Designing a minibinder for a p24 family protein

How can a small protein hold on to a surface of beta strands and loops, where backbone groups, aromatic rings and charged side chains lie close together? It must cover the nonpolar parts while giving the polar ones partners to replace the water they lose. Our target, an emp24/gp25L/p24 family protein from Lachnospiraceae, or possibly one domain of it, poses this problem. All structures and outcomes here are computed predictions, untested by experiment.

Target sequence: MDTDFYNIAFEQMNSTHSHNIDMDAGESIKVKIISKSGKISVQVYNEDDQPVYRGDDVTDAEFEIQINEKGTYRLCVSGKKAKGHVIFSRCKEEKDIKNE

Starting binder, 92 residues: SKNNNIAISPIKKEKKKDGTFNARVTFYDKKGKEASIVIPQKDLEKPYEETVKVGDKTYTVKIKATKLEEDGDTYYLFKVTVDGQELRQKLR

Folding the sequences together gives this model.
């Protein structure tokens, strides 16, 4: 079950916004990016300020970042004349039904 | 939790003139040095394991995609792993 915890829409953003979220090991951060114009960049850092994810000038994308260590993660969304939408959701560990 | 973490970027679809695509996977170290792996569409479902130099360090990268079908459309579910860090992404 996905639960949105950071949802930002913008018409013309030229700044950086960040949000901290506590995550348990085995959870995932689901990210959905809709880029309508301008440039959107997204970064995720762990509690030790080490990089986990970095997307520069990202187009439309949907992905999940696996969390291996419990801690507080910093999620950054940056724009340059950006119009679009970025949604971060918490996914609890579930087994997808996929071939083995 | 190590000083040698690298970031995984969203997988980029690079369309080719023959109607297929390449998948580009990019990695960044803490200093912003980057490296990329490019996998042709025909090779996406093969397990891919490669050492990649990013900045001054080398990392083992594993990439595998699984072909999925939903509502008559085909997608690839990518799994990218670097030293225990994992990103999963659907690519249409």
């Amino acid at each position: 079950m996905d639960t949105d915890f950071y949802n930002i829409a913008f018409e013309q953003m030229n700044s950086t916004h960040s949000h901290n979220i506590d995550m348990d090991a085995g959870e995932s951060i689901k990210v959905k990016i809709i880029s309508k114009s301008g440039k959107i960049s997204v970064q995720v850092y762990n509690e030790d300020d080490q990089p986990v994810y970095r997307g520069d000038d990202v187009t439309d994308a949907e992905f999940e970042i696996q969390i291996n260590e419990k801690g507080t993660y910093r999620l950054c969304v940056s724009g340059k004349k950006a119009k679009g939408h970025v949604i971060f959701s918490r996914c609890k560990e579930e087994k997808d039904i996929k071939n083995e | 939790s190590k000083n040698n973490n690298i970031a995984i970027s969203p997988i980029k679809k690079e369309k080719k003139k023959d109607g297929t695509f390449n998948a580009r996977v990019t990695f960044y170290d803490k200093k912003g040095k980057e490296a990329s792996i490019v996998i042709p569409q025909k090779d996406l479902e093969k397990p891919y394991e490669e050492t990649v130099k990013v900045g001054d360090k080398t990392y083992t990268v594993k990439i595998k995609a699984t072909k999925l079908e939903e509502d008559g459309d085909t997608y690839y579910l990518f799994k990218v792993t670097v030293d225990g860090q994992e990103l999963r992404q659907k690519l249409r």

Initially, the binder's I8 and E86 and R88 use their backbones to pair with target V52 and R54, Q66, and E64, respectively. Target residues are always identified as such, and all others belong to the binder. Each variant is made from the best design so far and compared with it, and only improvements are carried forward.

What happens when A7Y enlarges a residue in the N-terminal loop? Prediction: the mutation is severely damaging. Alanine rests against target P51, Y53 and R54, whereas with tyrosine the binder has no reliable placement. The ring probably needs more room than this spot offers.

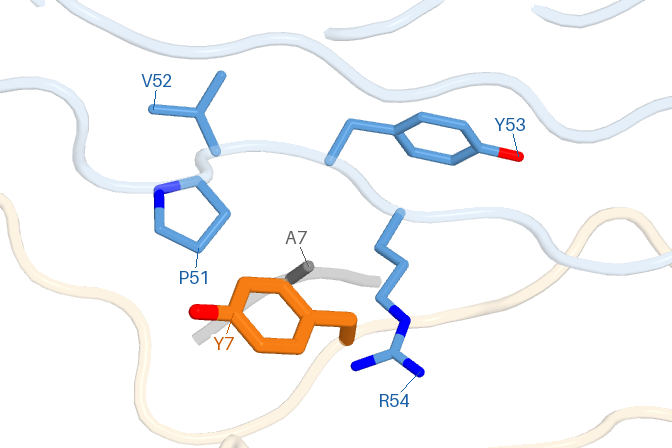
A7Y beside target P51, V52, Y53 and R54, with the old side chain gray, the new one orange and target residues blue. Dashes in these pictures mark polar contacts in a single prediction; the text goes by what most predictions agree on, which may be fewer bonds.

Does L68R, a new charge on strand 5, matter? Prediction: it is tolerated, without benefit. Neither side chain keeps steady contact with the target, and the loss of a hydrogen bond from S9 to the backbone of target R54 has little apparent cost.

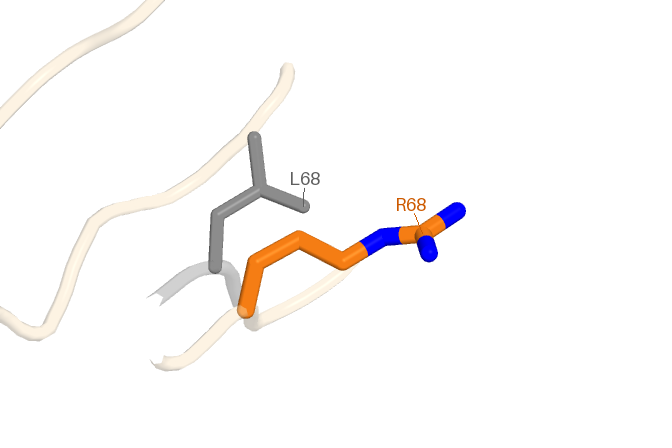
L68R, with no target residue near enough to draw.

What do N5F in the N-terminal loop and Q85F on strand 7 do together? Prediction: they weaken binding. F5 keeps target Q50 and adds target N46, while F85 firms up a marginal contact with target V52. However, I8 and S9 lose their hydrogen bonds to the target backbone, which may outweigh the added packing.

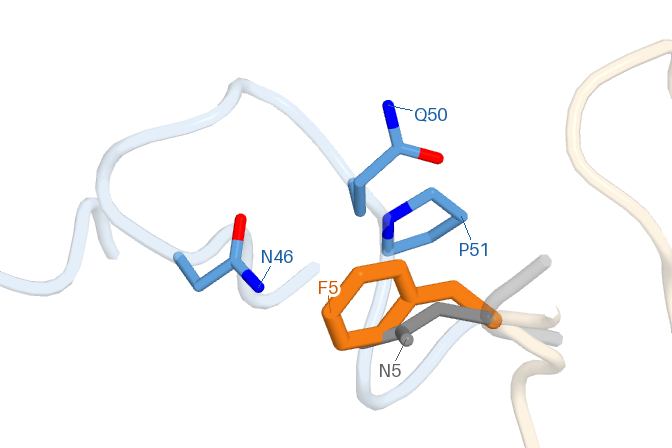
N5F with target N46, Q50 and P51.

How about T66K and L77A, on strands 5 and 6? Prediction: the pair is advantageous, and both are kept. Neither position holds the target steadily before or after, though R88 gains a hydrogen bond to target S28. The effect may be indirect, and neither mutation can be credited alone.

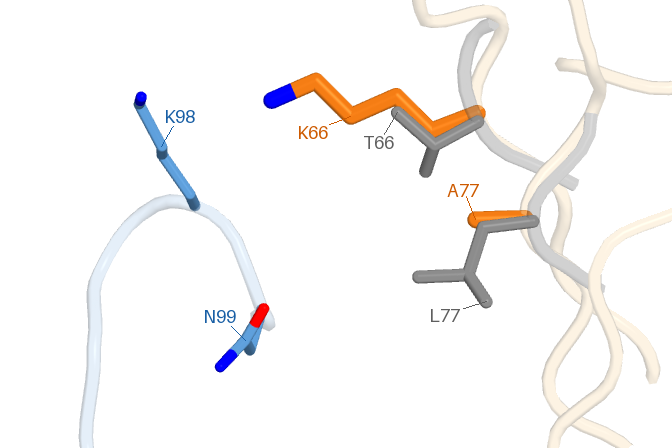
L77A and T66K with target K98 and N99.

What follows from L87H on strand 7? Prediction: binding is greatly weakened. Leucine lies against the rings of target Y53 and F63, but with histidine no dependable complex emerges. A polar imidazole is probably a poor cover for this aromatic patch.

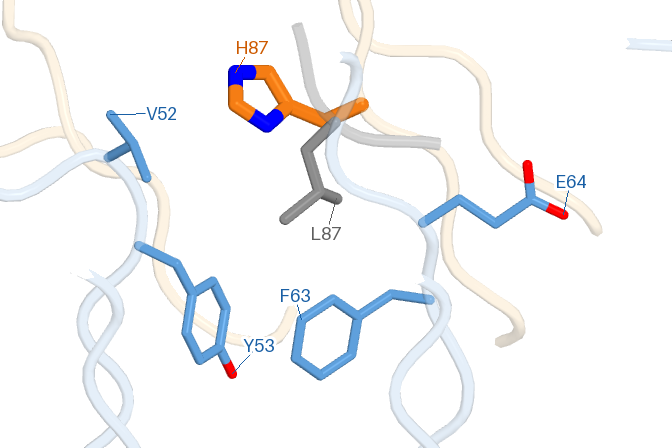
L87H with target V52, Y53, F63 and E64.

What does L68R do now that K66 and A77 are present? Prediction: it strengthens binding and joins the best design so far. Where leucine has no steady contact, arginine grazes target K98, and R92 gains a salt bridge to target E62. A mutation's value can evidently depend on the sequence around it.

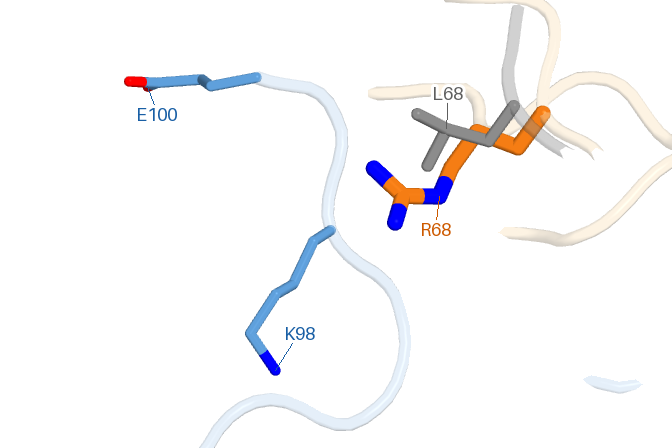
L68R with target K98 and E100.

Suppose we combine K2N near the N-terminus, F78P on strand 6 and L87I? Prediction: the variant is damaging. I87 retains target Y53 and F63 and adds target I65, but position 2 loses its backbone hydrogen bond to target Q50, as does I8 to target V52. Proline gives up a faint contact with target N99 and, lacking an amide hydrogen, may disturb its strand, though the blame cannot be isolated.

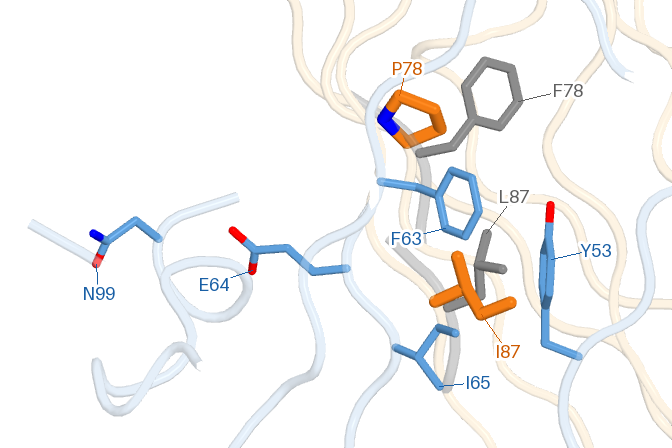
L87I and F78P with target Y53, F63, E64, I65 and N99.

How does A7N, a smaller change than tyrosine, fare? Prediction: it is highly damaging. Alanine's fit against target P51, Y53 and R54 again gives way to an uncertain placement. Polarity may matter as well as bulk, since burying an amide without partners is costly.

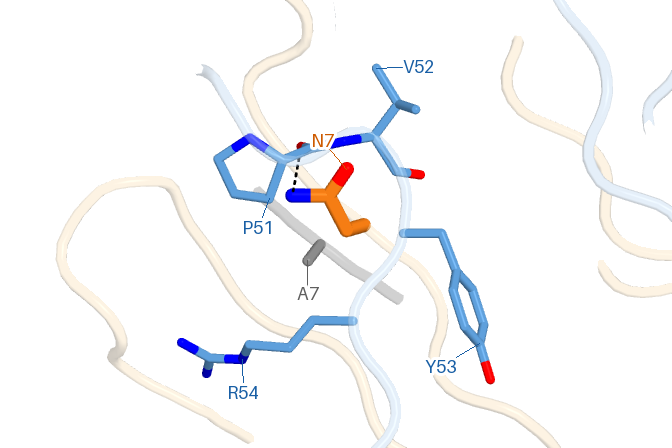
A7N with target P51, V52, Y53 and R54.

What if S1K, A7I and P10V alter that loop together? Prediction: they are tolerated, with no net gain. K1 reaches target E69, I7 adds target V52 to alanine's contacts, and V10, which has the amide hydrogen proline lacks, makes a backbone hydrogen bond to target Y53. I8 loses its backbone pairing, perhaps cancelling these gains.

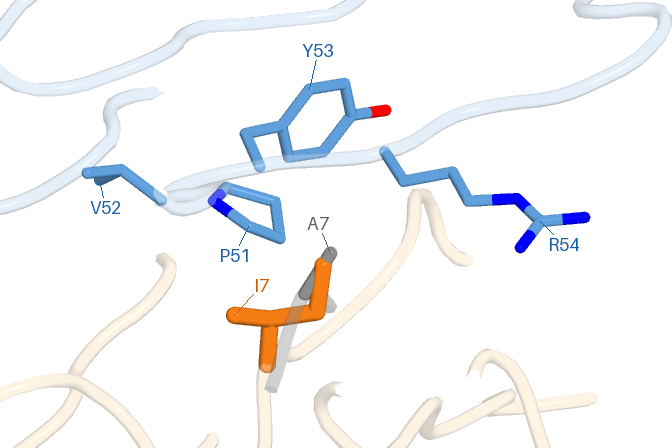
A7I with target P51, V52, Y53 and R54.

How does strand 7 respond to Q85N, E86R and Q89D? Prediction: binding weakens sharply. Contacts at 85 and 89 stay the same, and R86 still pairs with the backbone of target Q66, but glutamate's salt bridge to target K95 is gone. K90 also loses its backbone pairing with target E62. Charge reversal beside a lysine is a plausible, unproven cause.

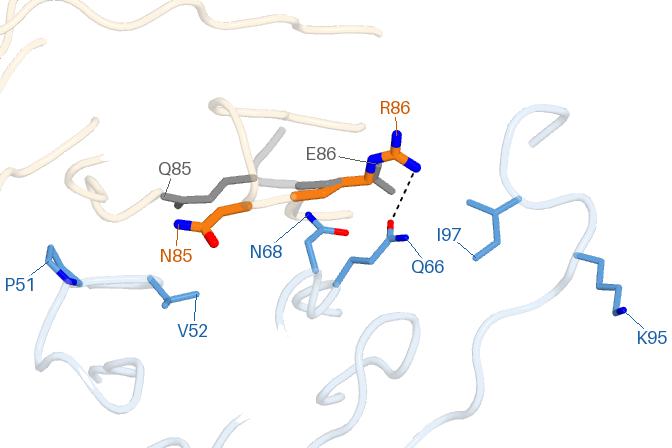
E86R and Q85N with target P51, V52, Q66, N68, K95 and I97.

And Q85N paired with K64M on strand 5? Prediction: this is damaging. N85 sits more firmly against target V52, but methionine loses lysine's packing and backbone hydrogen bond with target N99. Farther away, K90 loses its backbone pairing and R92 its salt bridge, both with target E62.

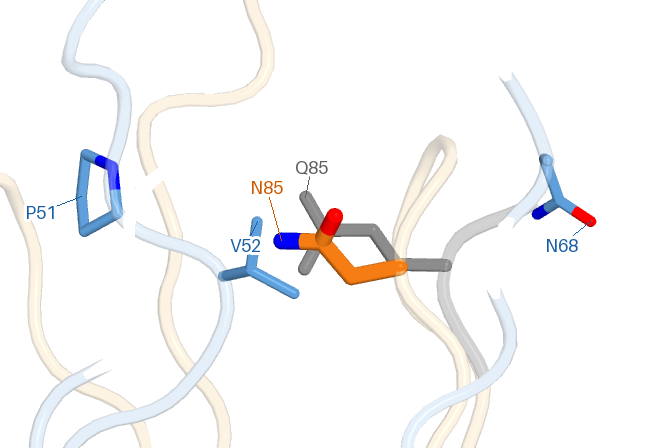
Q85N with target P51, V52 and N68.

What does K64Q do alone? Prediction: it weakens binding greatly. The contacts with target N99 vanish again, along with the bridge from R92 to target E62. Although the hydrogen bond at 64 comes from the backbone, lysine's side chain may help position the target's tail.

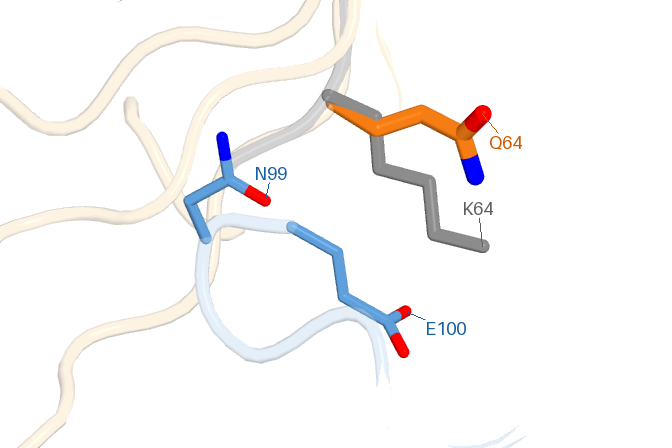
K64Q with target N99 and E100.

What is the effect of G32W on strand 3? Prediction: it is very damaging. Glycine only brushes target R54, whereas tryptophan spreads over target Q43, R54 and D56. Meanwhile I8 loses its backbone pairing, suggesting that the indole displaces the loop.

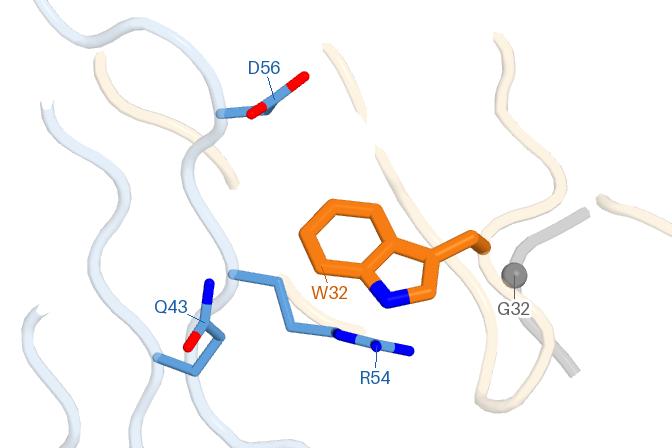
G32W with target Q43, R54 and D56.

Where do S9L, R68E and E86D lead? Prediction: binding is far weaker. Beforehand, S9 skims target Y53 and R54, R68 skims target K98, and E86 bridges to target K95. Afterwards the binder cannot be placed with confidence, so contacts cannot identify the culprit.

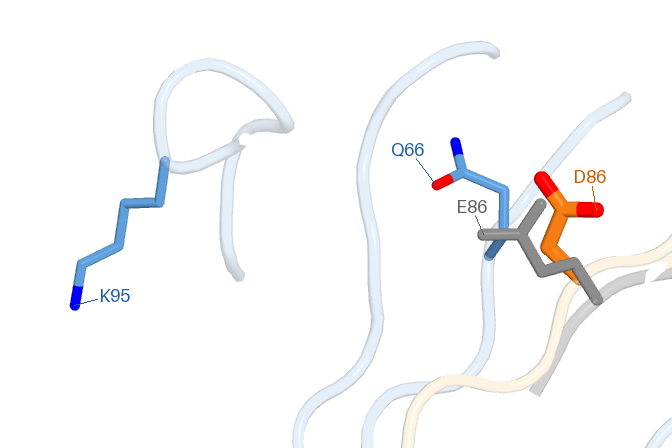
E86D with target Q66 and K95.

Do the loop mutations N3K and K30Y shift the balance? Prediction: they are neutral. Position 3 stays at the fringe of target Q50, and tyrosine leans on target P51 as lysine does, so either side chain seems able to cover that proline. A7 loses contact with target R54 at no evident cost.

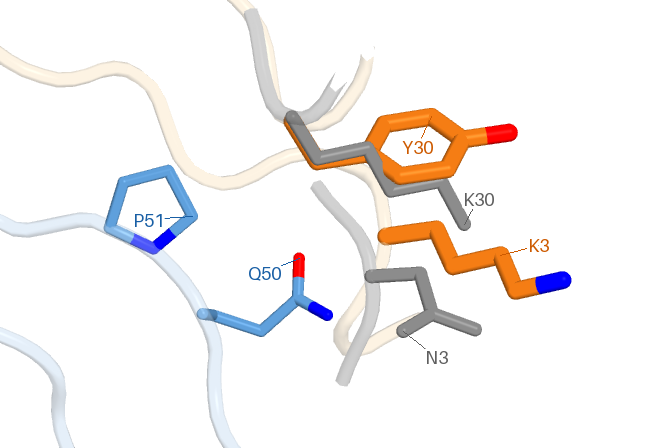
K30Y and N3K with target Q50 and P51.

What about A77R on strand 6? Prediction: it weakens binding. Arginine gains a salt bridge to target E64, but alanine's backbone hydrogen bond to target N99 disappears, as does the bridge from R92 to target E62. The new ion pair apparently does not repay those losses.

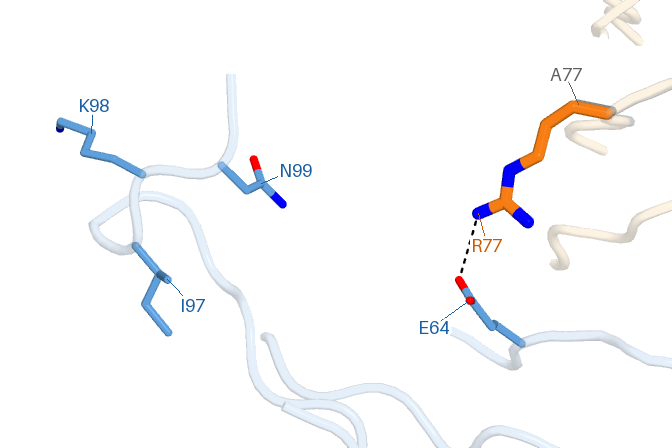
A77R with target E64, I97, K98 and N99.

What comes of trimming side chains with I6V, Y28F and Q89S? Prediction: the combination is advantageous and is kept. Each keeps its predecessor's contacts: V6 lightly meets target P51 and V52, F28 on strand 2 lies against target R54, and S89 against target F63. Elsewhere, K30 gains a salt bridge and a hydrogen bond with target D49, and Q85 settles onto target V52. Smaller side chains may let the binder seat better, but no single mutation can claim the gain.

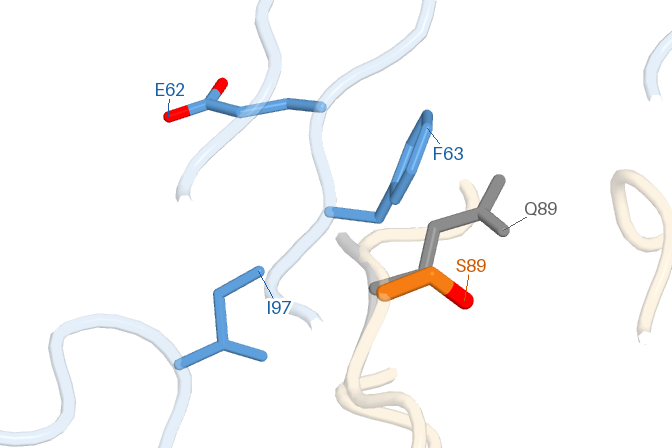
Q89S with target E62, F63 and I97.

This variant is the overall best. It carries I6V, Y28F, T66K, L68R, L77A and Q89S, and is predicted to be far better than the start, with a confidently modelled interface.

Final binder: SKNNNVAISPIKKEKKKDGTFNARVTFFDKKGKEASIVIPQKDLEKPYEETVKVGDKTYTVKIKAKKREEDGDTYYAFKVTVDGQELRSKLR

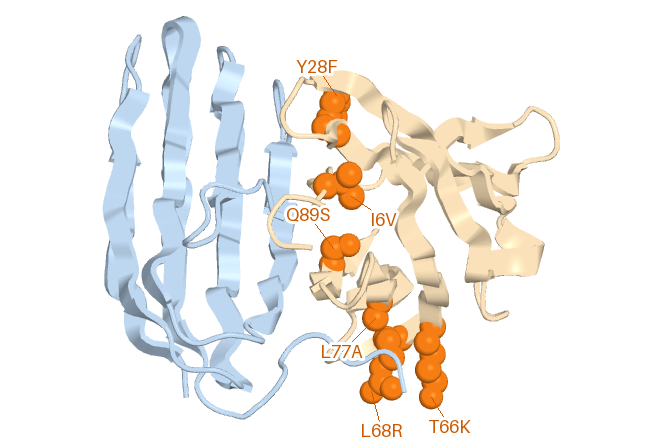
The whole final complex, target pale blue and binder pale orange, with side chains that differ from the start as orange spheres.

What, then, does this target want? The predictions favor backbone pairing along two stretches: I8 with target V52 and R54, and E86, R88 and K90 with target Q66, E64 and E62. They favor a compact nonpolar residue at 7 and an aliphatic one at 87, over target Y53 and F63. Around these, the preferred design matches charges, with K30 facing target D49, E86 target K95, R88 target E64 and R92 target E62, while K64 and A77 hold target N99.

The predictions disfavor tyrosine or asparagine at 7, histidine at 87, tryptophan at 32, arginine at 77 and the loss of lysine at 64. They also warn against gaining side-chain contact at the expense of backbone pairing, since no variant that gives up such pairing comes out ahead.